# Mutational analysis of a nanobody against a PemK/MazF family toxin

An arginine on a β-strand, two residues from a loop lysine, gives this site a positively charged patch bordered by nonpolar side chains. The target is a type II toxin-antitoxin system PemK/MazF family toxin from a Campylobacteraceae bacterium, and the binder is a 125-residue nanobody (VHH).

Target sequence: MKRIEQGDIYLVNFGRKYNSEIGKIRPAVIVQHDMLNRTLPHVRYKGVLVVPLTTDDVITEYKITVSKRENLHKDSFIIANWICTIDYTHILFEKGRLTKLRAQEIEELKKRICALM

Starting nanobody: QVQLVETGGGLVQAGGSLRLSCAASGRTSSLGTMAWFRQAPGTEREFVALIGYYGLPNYADSVKGRFVISRDNDKNMAYLQMNSLKSEDTAIYYCGARLGDDDTPYREASDYDYWGQGTQVTVSS

This is the structural model for those sequences.
Amino acid sequence: MKRIEQGDIYLVNFGRKYNSEIGKIRPAVIVQHDMLNRTLPHVRYKGVLVVPLTTDDVITEYKITVSKRENLHKDSFIIANWICTIDYTHILFEKGRLTKLRAQEIEELKKRICALM
Amino acid sequence: QVQLVETGGGLVQAGGSLRLSCAASGRTSSLGTMAWFRQAPGTEREFVALIGYYGLPNYADSVKGRFVISRDNDKNMAYLQMNSLKSEDTAIYYCGARLGDDDTPYREASDYDYWGQGTQVTVSS
Repeated sequence: MKRIEQGDIYLVNFGRKYNSEIGKIRPAVIVQHDMLNRTLPHVRYKGVLVVPLTTDDVITEYKITVSKRENLHKDSFIIANWICTIDYTHILFEKGRLTKLRAQEIEELKKRICALM
Repeated sequence: QVQLVETGGGLVQAGGSLRLSCAASGRTSSLGTMAWFRQAPGTEREFVALIGYYGLPNYADSVKGRFVISRDNDKNMAYLQMNSLKSEDTAIYYCGARLGDDDTPYREASDYDYWGQGTQVTVSS
């Protein structure tokens, strides 16, 4: 089982789109604590909390900019209000980790997600 | 407002190799998936291979293991390395490109917004 860490960005298969769900295959950031990531081999239901990215530059207060870097080849925006749980097997490791958020970016993302609640 | 130009076609003996290139120009900032389709006389345009913006490839079963698609986003190029060519691979090869920002494997010709004029590949026995 490949190890994942908070702030990692992978391609994720969001599967079939229902209603206004983002759907499709796109980058997403792993947002759950590493304590949860470390327990994945030991739990029956391997849900992983993620937030998708888009290159759609329509500005909202819930998008966080991630400049292009490493294997994230275009300036991207984290869609904080589209937080969801996916199954671990929907993480696509074929291209490896695209990049990882910096610590400051993880803290900003946490603040934006908490502000939604 | 996007132009696609294919190069690299030609005549090759069975078992040989060719490398096709597709150059995108114009307003390329919104281009996502790029693909190769092919058309032999008397047939409809057939999916060959695609590559998403983030580099996730997908292949038709008939070419899997023989063809390799790749892309260079900085140069707005897509490439199709065709190995172990067979006479059945003879066709006009078309480069297609789709607007978007995801790597979903769009395998239908109707999914693509822009097309090149095609390049002939002929495989002799």

All complexes described here are computer models, and the binding outcomes drawn from them are predictions rather than measurements. Residues are numbered sequentially along each chain, not by an antibody scheme.

In the starting design, which is the first lead, CDR3 lies against target K24, I25, R26, T54 and T55. CDR2 meets target L11, I25, P27, K74, E94 and K95, while CDR1 reaches K74. Each variant is made from the current lead and compared with it.

## 1. T104E

Binder T104, in CDR3, hydrogen-bonds to the backbone of target I25. With glutamate here, predicted binding is essentially unchanged, and the mutation is not kept. E104 retains the hydrogen bond and also rests against target K24, an addition that apparently contributes little.

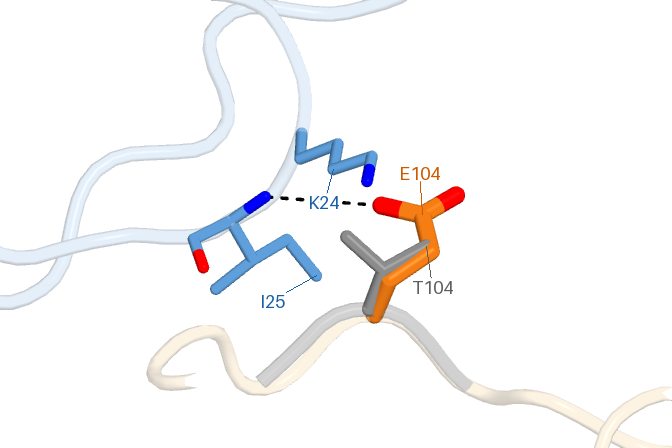
T104E beside target K24 and I25, with the old side chain in gray, the new one in orange and target residues in blue. Each close-up shows one of several predicted models, with close polar atoms joined by dashes; the description keeps to bonds found in a majority of the models.

## 2. D101T

Binder D101, also in CDR3, forms a salt bridge with target R26, hydrogen-bonds to T54 and T55, and lies against T55. The threonine variant is inferior by the score and is set aside. It has no reliably modeled placement on the target, so its contacts cannot be read, but loss of the charge facing R26 is a plausible cause.

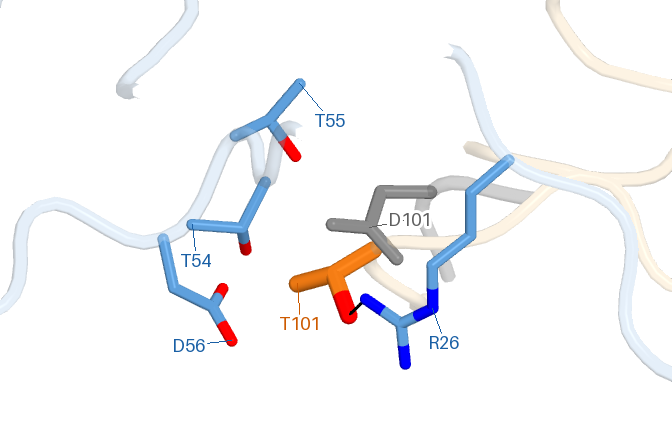
D101T with target R26, T54, T55 and D56.

## 3. P57E

Glutamate replaces P57, a CDR2 residue that only grazes target E94. Predicted binding is stronger, and this variant becomes the current lead. E57 forms a salt bridge with target K95, so the gain probably comes from giving a nearly idle position a charged partner.

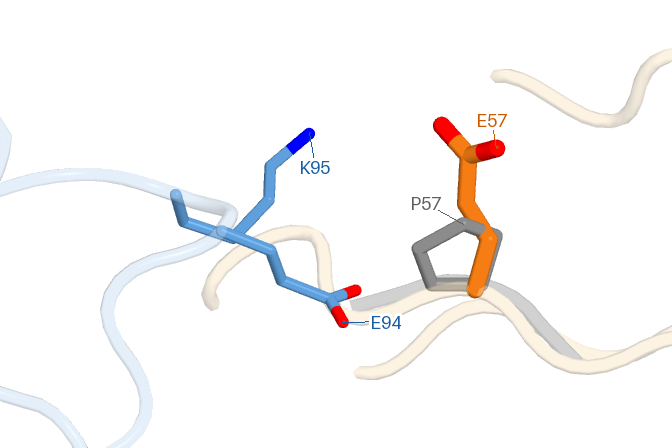
P57E with target E94 and K95.

## 4. D101N

Binder D101, which pairs with target R26 and hydrogen-bonds to T54 and the T55 backbone, becomes asparagine. The variant is inferior by the score, so aspartate stays. N101 hydrogen-bonds to target R26, T54 and D56 but cannot form the salt bridge. Because the two side chains are so alike in shape, the result suggests that charge matters here.

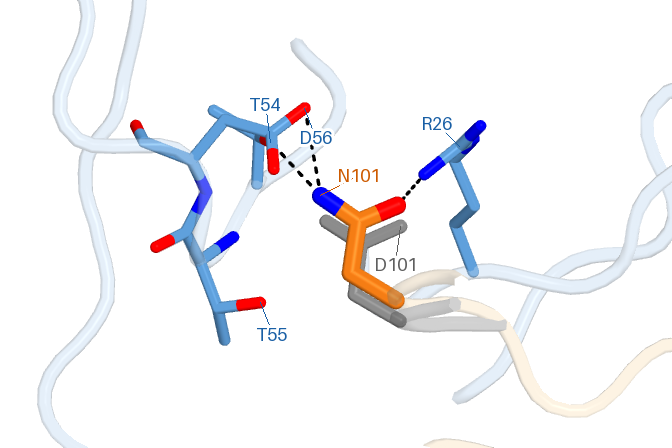
D101N near target R26, T54, T55 and D56.

## 5. L56V

In CDR2, L56 sits against target I25 and E94. Shortening it to valine leaves predicted binding about the same, and the current lead stands. V56 still touches I25, while the bridge from binder E57 to target K95 and the hydrogen bond from binder S29 to target K74 disappear. Binder D101 also approaches the like-charged target D56. The contacts do not explain why these changes carry no clear cost.

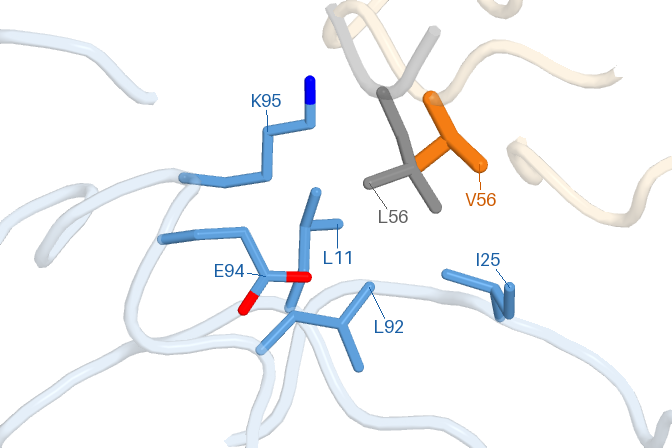
L56V among target L11, I25, L92, E94 and K95.

## 6. D102L

Leucine replaces D102, a CDR3 residue that lies against target K24 and R26 and forms a salt bridge with K24. Predicted binding is far weaker, and the variant is dropped. No dependable bound arrangement emerges. Leucine likely suits this basic patch poorly because it crowds positive charges without compensating them.

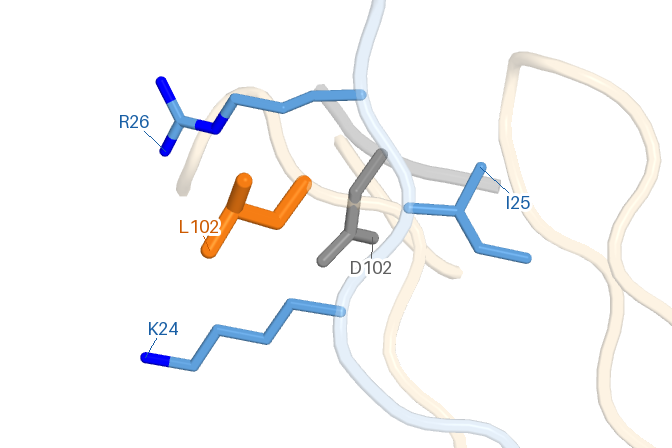
D102L with target K24, I25 and R26.

## 7. S29T

Binder S29, in CDR1, hydrogen-bonds through its backbone to target K74. The threonine variant is comparable by the score and is not carried forward. T29 makes the same bond, as expected of an interaction that belongs to the main chain.

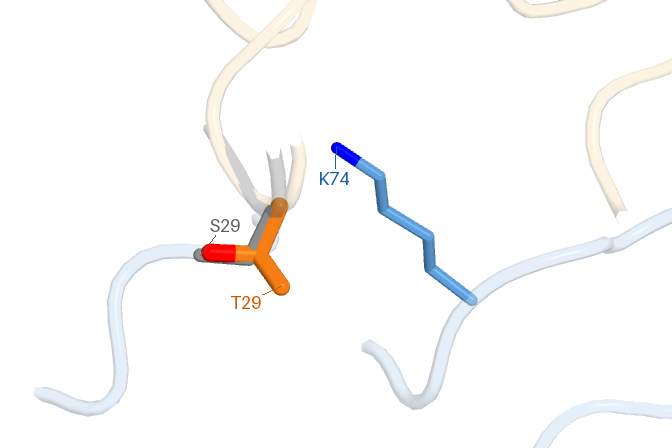
S29T beside target K74.

## 8. T104I

Isoleucine replaces binder T104, the hydrogen-bond partner of the target I25 backbone. This variant is far inferior by the score, and threonine is retained. The modeled complex is too uncertain to assign contacts. One possibility is that the position cannot accommodate a β-branched side chain that is bulkier than threonine and lacks its hydroxyl.

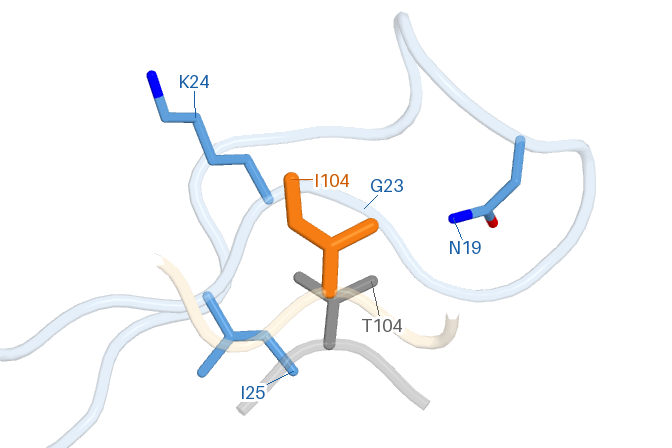
T104I with target N19, G23, K24 and I25.

## 9. T104F

The same threonine, bonded to the target I25 backbone, now becomes phenylalanine. Predicted binding hardly moves, leaving the current lead in place. F104 gives up the hydrogen bond and lies against target G23 and K24. Binder Y53, L56 and E57 lose their contacts with target H73, E94 and K95, respectively.

The hydrogen bond therefore seems dispensable, and neither bulk nor hydrophobicity alone accounts for the isoleucine result. Glutamate and phenylalanine, both unbranched at the β-carbon, may reach toward target K24 in a way that isoleucine cannot.

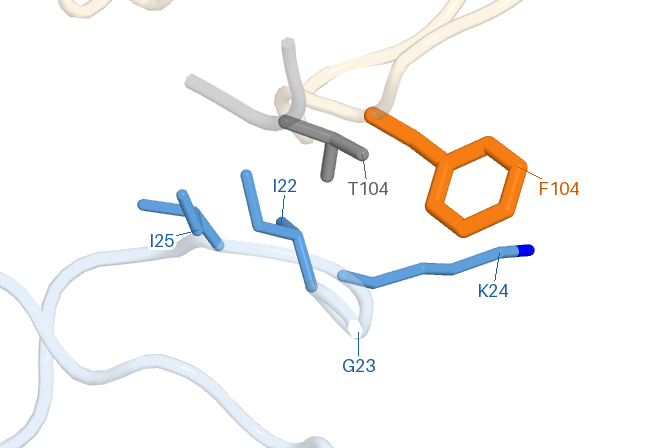
T104F alongside target I22, G23, K24 and I25.

## 10. Y53P

Binder Y53, in CDR2, leans on target H73 and K74. With proline in its place, the variant is level by the score and is not adopted. P53 keeps the K74 contact, suggesting that the aromatic ring is not essential.

Changes elsewhere may offset one another. Binder P105 meets target I22 and binder R98 moves away from the like-charged target K24, but binder S29 loses its hydrogen bond and binder D101 nears target D56.

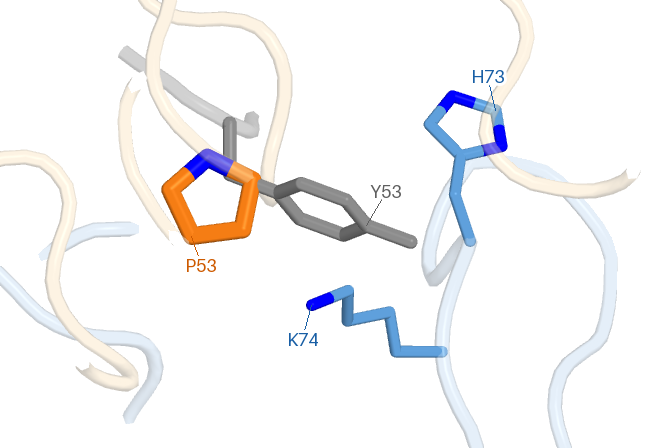
Y53P with target H73 and K74.

## 11. D101V

Valine replaces binder D101, which engages target R26, T54 and T55. Predicted binding is weaker, and the current lead is unchanged. V101 touches T55 without the salt bridge or hydrogen bonds, and neighboring binder D102 loses contact with target R26. Threonine, asparagine and valine all remove the negative charge, the simplest explanation for their shared outcome.

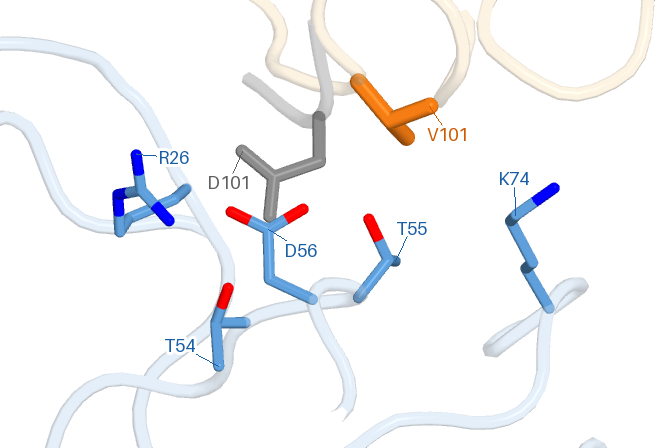
D101V among target R26, T54, T55, D56 and K74.

## 12. S30G

In CDR1, S30 makes only glancing contact with target K74. Mutation to glycine has no appreciable effect on predicted binding, and serine stays. G30 brushes K74 just as lightly, so the side chain probably contributes little.

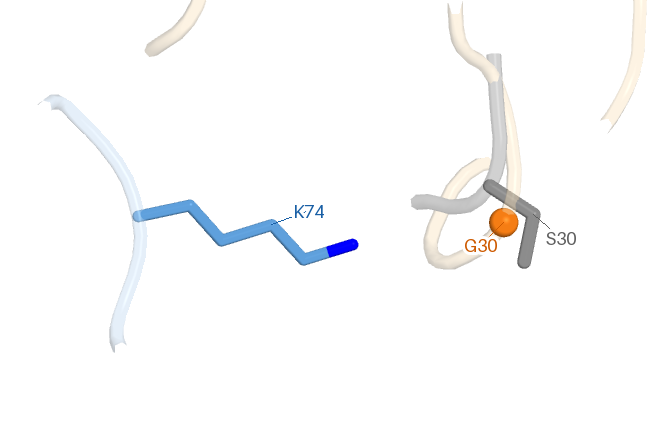
S30G near target K74.

## 13. D102E

Binder D102 lies against target K24 and R26, forming a salt bridge only with K24. Lengthening it to glutamate gives a variant that is superior by the score and becomes the current lead, with P57E retained. E102 bridges to both K24 and R26, presumably because the extra methylene brings its carboxylate within reach of each.

The nanobody also shifts on the target. Binder L56 and P105 now meet target I22, and binder D101 settles against target T54. Binder Y53, G55 and L56 lose their contacts with target H73, K95 and E94, respectively. This rearrangement may contribute to the outcome.

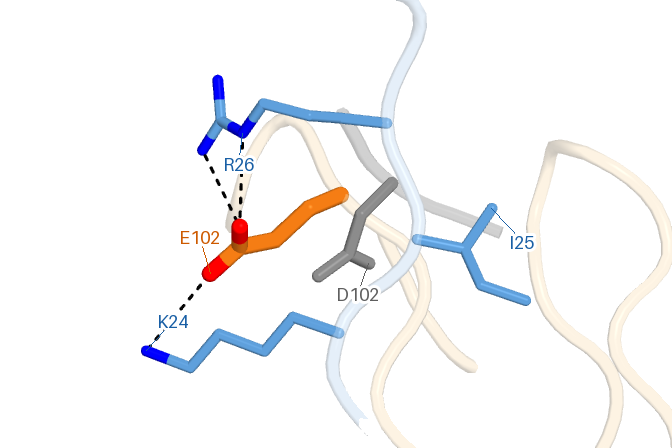
D102E with target K24, I25 and R26.

## 14. L56V

Valine again replaces binder L56, which in the current lead contacts target I22 and I25. Predicted binding is far weaker, so leucine is kept. V56 reaches only I25, although the backbone of binder G55 regains its hydrogen bond to target K95. The same mutation is neutral before D102E, which suggests that the shifted interface depends on leucine's reach to I22.

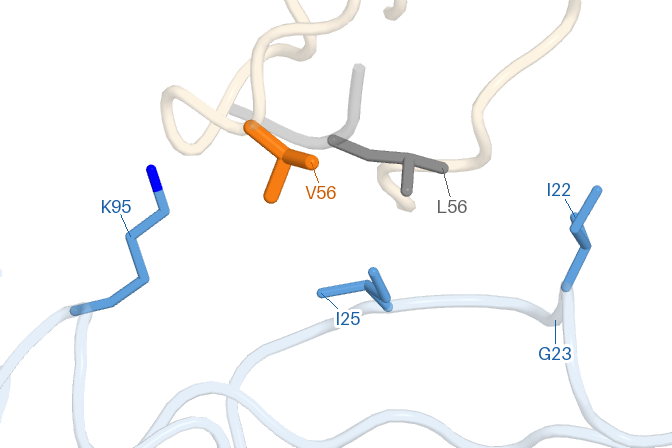
L56V with target I22, G23, I25 and K95.

## 15. L31I

Binder L31, in CDR1, has no consistent contact with the target. Its isomer isoleucine gives stronger predicted binding, and the variant becomes the current lead. I31 only skims target K74, while binder D101 gains packing against target T55 and binder P105 leaves target I22. These small changes do not clearly explain the gain, which may arise indirectly from the shape of CDR1.

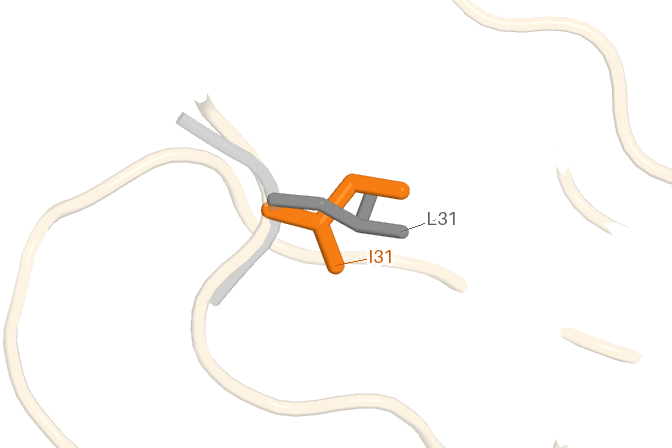
L31I, with no target residue close enough to be drawn.

## Final design and target preferences

The best design overall carries L31I, P57E and D102E. Its predicted binding is far stronger than that of the starting nanobody, although confidence in the modeled interface is moderate.

Final nanobody: QVQLVETGGGLVQAGGSLRLSCAASGRTSSIGTMAWFRQAPGTEREFVALIGYYGLENYADSVKGRFVISRDNDKNMAYLQMNSLKSEDTAIYYCGARLGDEDTPYREASDYDYWGQGTQVTVSS

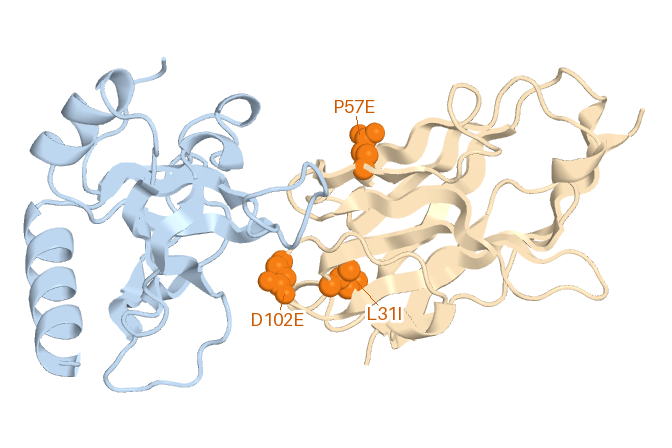
The final complex, with the target in pale blue, the binder in pale orange and side chains that differ from the start as orange spheres.

The predictions favor an acidic CDR3 facing target K24 and R26. Binder position 101 is best served by aspartate, which pairs with R26 and hydrogen-bonds to target T54 and T55. Position 102 favors glutamate, long enough to engage both basic residues. Next to them, binder D103 makes a main-chain hydrogen bond with target I25.

CDR2 supplies the nonpolar contacts, with leucine favored at position 56 to span target I22 and I25, and the untested Y54 covering target L11 and P27. Glutamate is preferred to proline at binder position 57, though its bridge to target K95 is not among the final contacts. In CDR1, isoleucine is preferred to leucine at position 31. Binder positions 29, 30 and 53 tolerate the mutations tried.

The predictions argue against uncharged residues at binder positions 101 and 102, isoleucine at 104, and valine at 56 once E102 is present. That last case suggests rechecking any tolerated mutation after the binder shifts on the target.